The binder covered a broad face of beta-ureidopropionase from Enterobacteriaceae, pairing its strands with two of the target's and laying hydrophobic side chains against neighbouring helices. Nothing here was measured experimentally; structures and binding effects alike were computational predictions.

Target sequence: MSHYLQINGQRLIDSLYALGEHGALPGGGVCRLAATAEDKAGRDFVVARMKALGLSVSIDAIGNVTGVYHGEETLPMVMMGSHIDTVATGGLYDGNYGVMAGLEVIATLQDAGIRTRRPLAVTFFTNEEGVRFQPDMMGSVVFAGEYPLAQALAAKDLDGITLDEALRNIGYKGERQPGDMAVDSYVELHIEQGPILDKRAD

Starting binder: QETTDYEVGGIRVRIVRSRRENNGRPFKVVRIDVSAVDGSPIEIVNARMFVEPLDDDNDIRVTVELEFANGTRIRIVLVI

Predicted starting complex, target first:
Amino acid sequence: MSHYLQINGQRLIDSLYALGEHGALPGGGVCRLAATAEDKAGRDFVVARMKALGLSVSIDAIGNVTGVYHGEETLPMVMMGSHIDTVATGGLYDGNYGVMAGLEVIATLQDAGIRTRRPLAVTFFTNEEGVRFQPDMMGSVVFAGEYPLAQALAAKDLDGITLDEALRNIGYKGERQPGDMAVDSYVELHIEQGPILDKRAD
Amino acid sequence: QETTDYEVGGIRVRIVRSRRENNGRPFKVVRIDVSAVDGSPIEIVNARMFVEPLDDDNDIRVTVELEFANGTRIRIVLVI
């Protein structure tokens, strides 16, 4: 017999709109460029959610944030994730949905008193849109060892501010070495921006 | 890297499977991109998710059902 759990759809929708308030634009959409004050506010919101769920939160040296729901066994984790930085006029769901949906999966398991065998994690990667700093996908390629950490931290925005300095300024330069965790698989659901999710009661 | 595209009702689902490493340890990557075929922004009018704990090698199965403003419905099943 299977036990099916339905997530709390209203909680997920509410969390997406709450995150979207950080960097909200007058005409709609969101501007939350990497390591700006708006990005700090968004990061703080997600980290507060992770902590409220009792997840073990860590921040690495390029600002990637991971919250871990420990499993029954010490095994490589299943990581769900995406990013929360946006382009200059980003959508409510672009990157954000994958992060907030991952947290809702964990919340649903906890509400049901279920512990998975493997640890589950939710991660958001730094500067994935590549607008303020180049290249795009920066946090994830450094995590995977495909791009040197020192080179990524030295990347400069248009004002000559390095990523390293920007992360320190918002308090998201962590101590963990990027990629220093055992991952079995990473799953990302990326939904193209849609402005209309809140028009439905779920 | 392996890429598979599905198209239904003007919606594209692109599944990208690859392998990456962290600290010399391989891990699997599955990225699922959902977008409009014509490149326009998509509009979701209904979304449901279901979570099923599994016993064997898989920890949980997550099913995501999306309905779009144009009437298209998709169902995505993830084992995580």

The binder's third strand ran along target residues Asp184 to Glu192, and its fourth along target Leu5 to Ile7. Each mutant was built on the best binder so far, called the parent sequence. Mutated residues always belonged to the binder, and the residues they contacted to the target.

## Mutant 1

Ser40, a loop residue with no stable target contact, was changed to Glu. The prediction for this mutation was that binding stayed flat. Glu40 found no partner either, probably because it lay too far from the target.

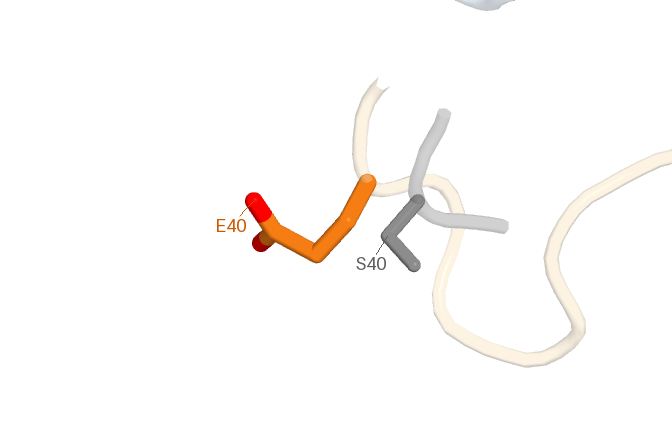
Ser40 to Glu, with the old side chain gray and the new one orange; target residues, blue in these close-ups, were too distant to draw. These views use one predicted model apiece and draw its polar contacts as dashes; the text counts only contacts that most of the models share.

## Mutant 2

The mutations were Glu21 to Asp, Ile44 to Leu, Phe50 to His and Glu52 to Pro. Glu21 had grazed the target near Ala144, while the others had rested against Ile191, Gln6 and Ser2, respectively.

This mutant was predicted to bind less avidly than the parent sequence. Leu44 left target Ile191 for Tyr93 and Tyr97, and Pro52 only brushed His3. Proline lacks a backbone NH and often disturbs strands, but no single mutation could be blamed.

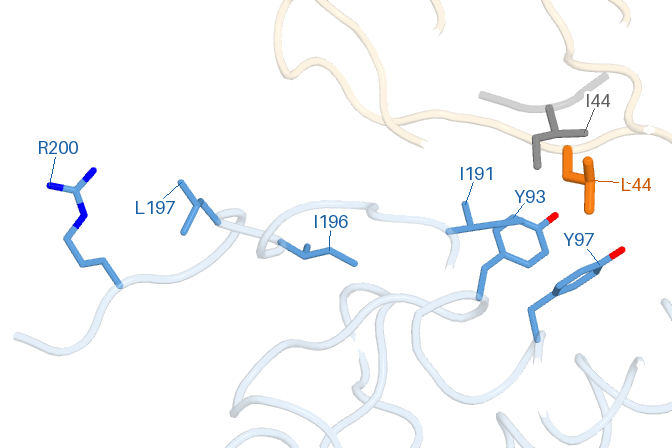
Ile44 to Leu, with target Tyr93, Tyr97 and Ile191.

## Mutant 3

Arg20 to Lys altered a second-strand residue that touched target Ala144 and formed a salt bridge with Glu146. If tested, the mutant was expected to come out level with the parent sequence. Lys20 kept both interactions, suggesting that either long, positive side chain served.

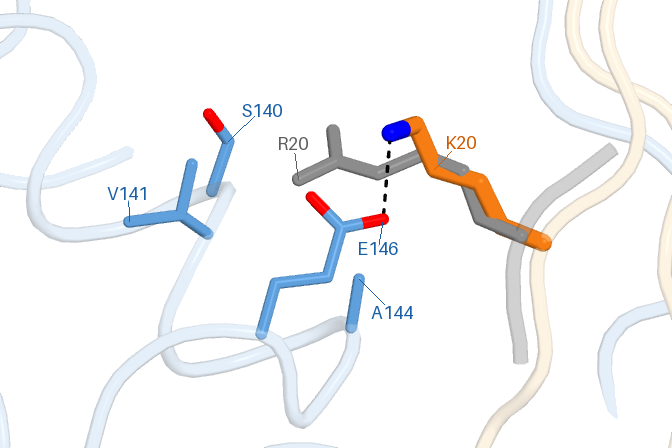
Arg20 to Lys, with target Ala144 and Glu146.

## Mutant 4

This mutant combined Glu21 to Asn, Ile32 to Leu, Asp33 to Gly and Glu52 to Tyr. Third-strand Ile32 had paired with the target backbone and lain against Leu189. Glu21 and Asp33 had made glancing contacts, and Glu52 had touched Ser2.

The mutations weakened predicted binding. Leu32 kept its contacts and Tyr52 reached His3 and Tyr4, but the binder shifted, and its Val51 lost backbone pairing with target Leu5. Flexible glycine may have loosened the third strand, though its effect was not isolated.

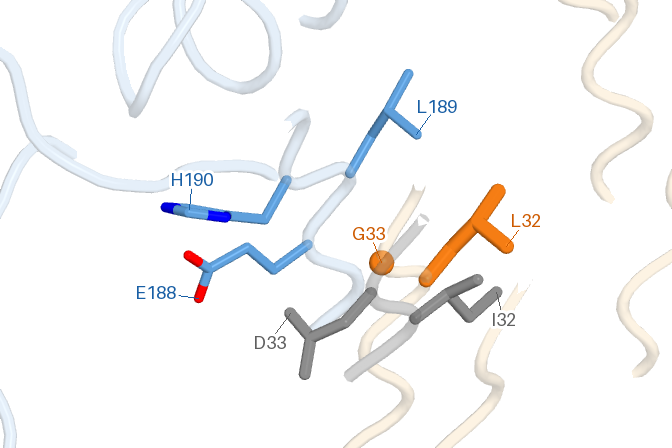
Ile32 to Leu and Asp33 to Gly, with target Glu188, Leu189 and His190.

## Mutant 5

The mutations were Phe27 to Met, Lys28 to His, Ile32 to Thr and Glu52 to Pro. Phe27 had nestled among target Phe143, Val183, Asp184 and Tyr186. Lys28 and Ile32 had paired with the target strand, and Glu52 had touched Ser2.

Predicted engagement with the target faded. The binder shifted, and although His28 and Thr32 preserved the pairing, Met27 retained only Val183. Losing the broad aromatic ring was one plausible cause among several.

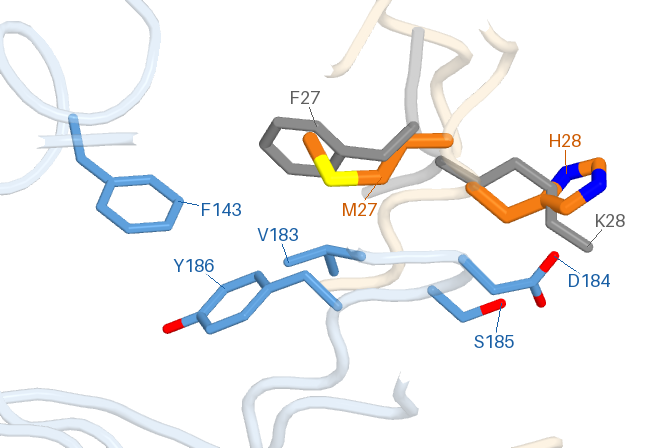
Phe27 to Met and Lys28 to His, with target Phe143 and Val183 to Tyr186.

## Mutant 6

Val62 to Met lengthened a fifth-strand side chain that lay against target Val105. The computed verdict was essentially unchanged binding. Met62 touched the same residue, so its extra length apparently added little.

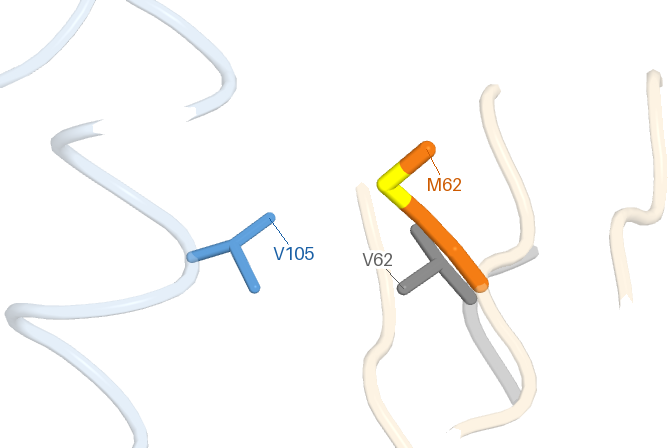
Val62 to Met, with target Val105.

## Mutant 7

Ala47 to Gln replaced a fourth-strand residue that had no lasting target contact. This mutant was predicted to bind far more avidly than the parent sequence, and became the new parent.

Gln47 formed a hydrogen bond with Tyr97, in a target helix. Its amide, able to donate and accept hydrogen bonds, probably supplied a polar partner that alanine's methyl group could not.

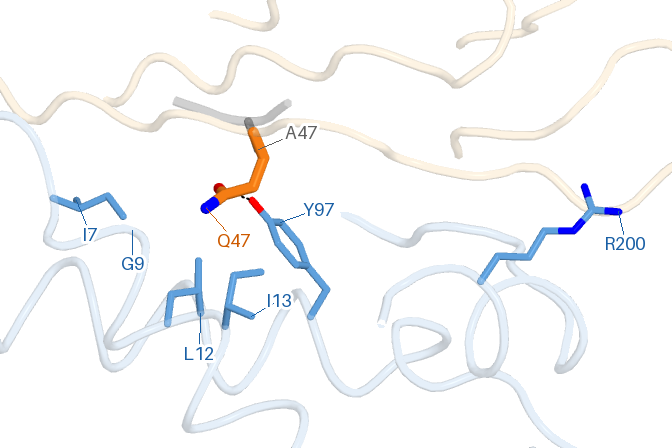
Ala47 to Gln, with target Ile7, Leu12, Ile13 and Tyr97.

## Mutant 8

This mutant carried Asn23 to Tyr, Arg25 to Phe, Gln47 to Val and Phe50 to Leu. Asn23 had hydrogen-bonded to the backbone of target Gly179, and Gln47 to Tyr97. Arg25 had skimmed Met181 and Ala182, and Phe50 had covered Tyr4 and Gln6.

In a test, it was expected to fall far behind the parent sequence. Both hydrogen bonds disappeared, as did one from binder Asn22 to Gly179. Val47 still touched Tyr97 and Phe25 reached Ser140 and Ala144, but nonpolar contact seemingly could not compensate.

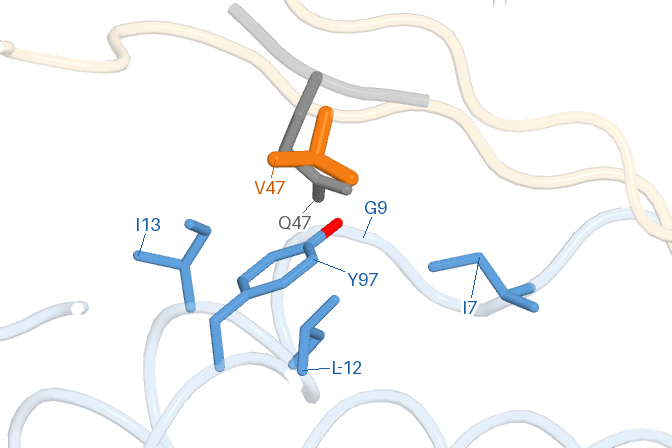
Gln47 to Val, with target Ile7, Leu12 and Tyr97.

## Mutant 9

Glu21 to Arg reversed the charge of a residue that grazed target Ala144 and Gly145. The mutation had no appreciable effect on predicted binding. Arg21 also only skimmed the surface, which probably made its charge unimportant.

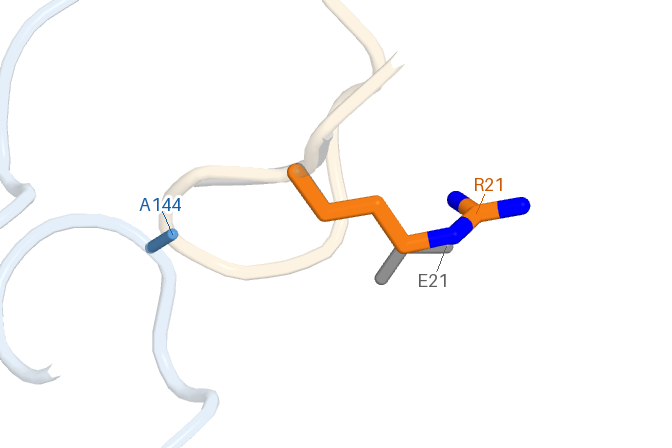
Glu21 to Arg, with target Ala144.

## Mutant 10

The mutations were Val34 to Ala, Glu43 to Gln, Phe50 to Tyr and Val51 to Met. Val34 had leaned on target Ile191, Phe50 on Tyr4 and Gln6, and Val51 on Val105 and Leu109. Glu43 had brushed Arg200.

Modelled engagement declined. Tyr50 kept its partners and Met51 added some, but Ala34 no longer reached Ile191, and binder Met49 and Pro53 lost contacts. Those losses may have outweighed the gains.

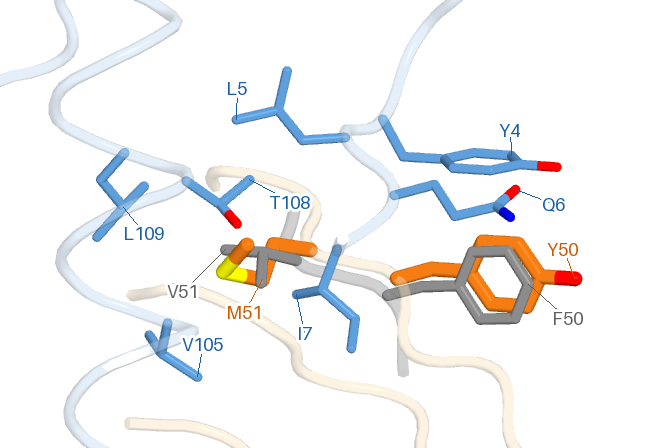
Val51 to Met and Phe50 to Tyr, with target Tyr4, Gln6, Val105 and Leu109.

## Mutant 11

Val51 to Ile enlarged a residue that paired with target Leu5 and touched Val105 and Leu109. The forecast was for binding to hold steady. Ile51 kept the pairing and traded Leu109 for Thr108, apparently an even exchange between similar branched side chains.

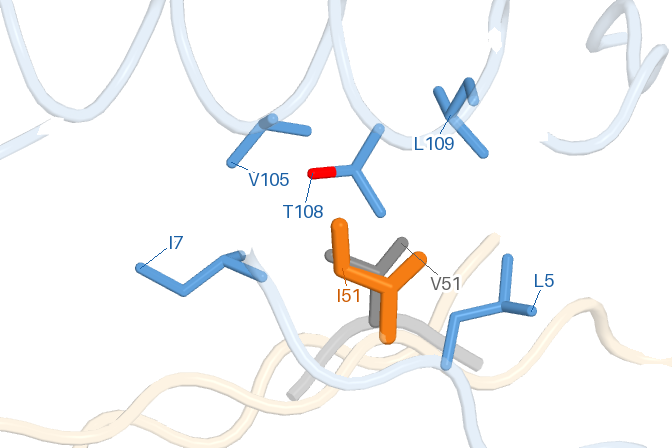
Val51 to Ile, with target Leu5, Val105, Thr108 and Leu109.

## Mutant 12

Gln47 to Phe put an aromatic ring in place of the amide bonded to target Tyr97. This mutant was predicted to bind far less avidly than the parent sequence.

Phe47 lay against Leu12 and Tyr97 but could not make the hydrogen bond, and binder Ile44, Ile60 and Leu78 each lost a contact. As a lone mutation, it suggested that this site needed a suitable polar group more than hydrophobic bulk.

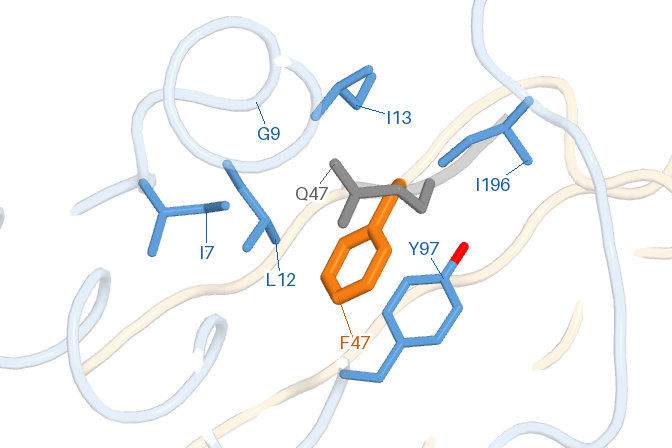
Gln47 to Phe, with target Leu12 and Tyr97.

## Mutant 13

This mutant combined Asn58 to Ala, Asp59 to Gly, Val62 to Ile and Leu66 to Tyr. Loop residues Asn58 and Asp59 had lacked stable contacts. On the fifth strand, Val62 had touched target Val105, and Leu66 had grazed Tyr97 and Ile191.

It was expected to test ahead of the parent sequence, and all four mutations were carried forward. Ala58 settled against target Arg117 and Arg118, pairing with the latter's backbone, while Gly59 and Ile62 made only faint contacts. Tyr66 rested on Tyr97 and Ile191 and hydrogen-bonded to Tyr97. The closer loop, the new tyrosine or both could have explained the gain.

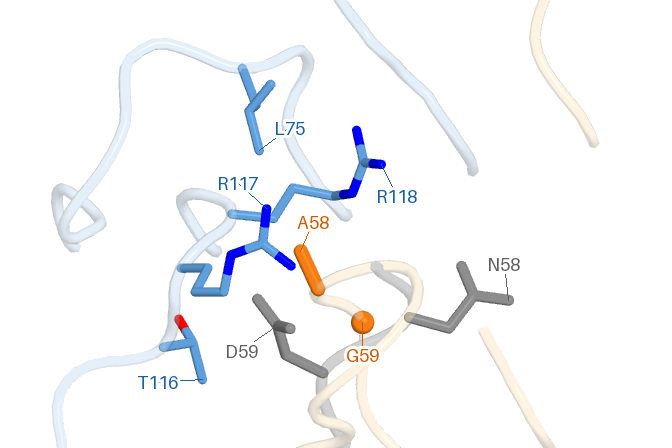
Asn58 to Ala and Asp59 to Gly, with target Thr116, Arg117 and Arg118.

## Mutant 14

The mutations were Arg20 to Lys, Arg25 to Gln, Lys28 to Leu and Gln47 to Lys. Arg20 and Lys28 had formed salt bridges with target Glu146 and Asp184, respectively. Arg25 had touched Ala182, and Gln47 had bonded to Tyr97.

Together they greatly weakened predicted binding. Lys20 kept its salt bridge, but Leu28 could form none, Gln25 lost contact, and Lys47 met Tyr97 without a hydrogen bond. Since Lys20 alone had been tolerated, the other three were likelier causes.

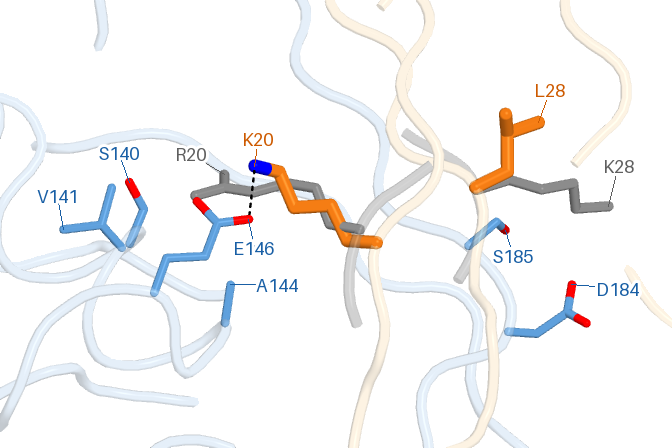
Lys28 to Leu and Arg20 to Lys, with target Glu146, Asp184 and Ser185.

## Mutant 15

This mutant carried Ile32 to Leu, Gln47 to Leu, Met49 to Val and Ala58 to Lys. The original residues had contacted target Leu189, Tyr97, Ile7 and the Arg117–Arg118 pair, respectively.

Predicted engagement faded sharply. Leu32 and Val49 kept their contacts, but Leu47 touched Leu12 and Tyr97 without hydrogen bonding. Lys58 lost its hold, perhaps repelled by the arginines. Either loss could have contributed.

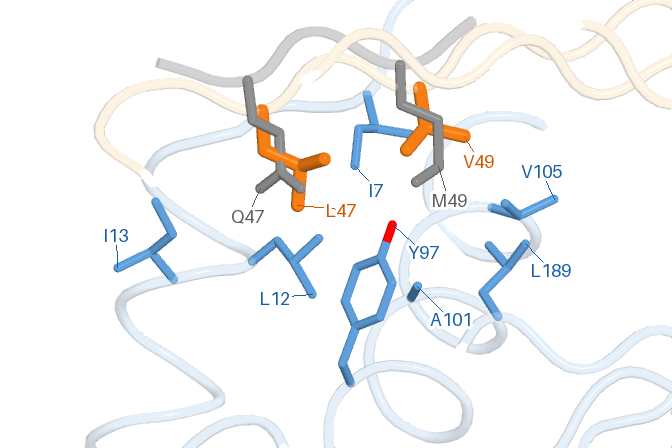
Met49 to Val and Gln47 to Leu, with target Ile7, Leu12 and Tyr97.

## What the target wanted

Mutant 13, which retained Gln47 from mutant 7, was the best design, predicted to bind far better than the starting binder.

Final binder: QETTDYEVGGIRVRIVRSRRENNGRPFKVVRIDVSAVDGSPIEIVNQRMFVEPLDDDAGIRITVEYEFANGTRIRIVLVI

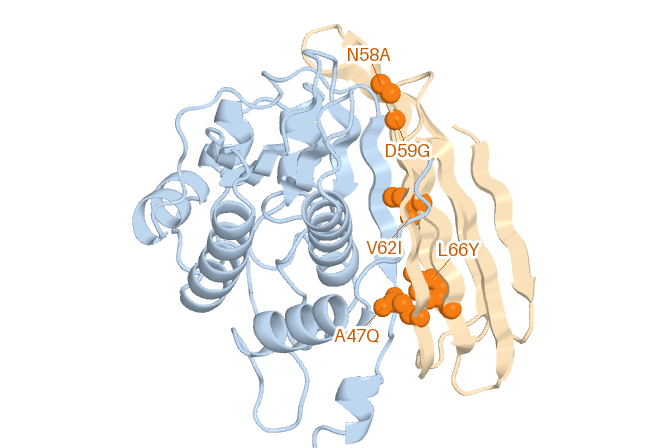
The final complex, with the target pale blue, the binder pale orange and side chains differing from the start as orange spheres.

The predictions favored backbone pairing along both target strands, through binder positions 28, 30, 32, 34, 49 and 51. The clearest side-chain preference was glutamine at binder position 47, hydrogen-bonded to target Tyr97. Every mutant that replaced it fared far worse, although only phenylalanine was tried alone.

Evidence from combined mutations also favored Tyr66 beside target Tyr97, a small residue at 58 beside Arg118, Phe27 against Tyr186, Val34 and Ile44 against Ile191, Lys28 near Asp184, and asparagines at 22 and 23 facing Gly179. Binder position 20 accepted either Arg or Lys opposite target Glu146, position 51 accepted Val or Ile, and single changes at 21, 40 and 62 mattered little.

Above all, the predictions argued against trading hydrogen bonds for hydrophobic bulk and, less firmly, against proline or glycine in the pairing strands or a positive charge beside the target's arginines.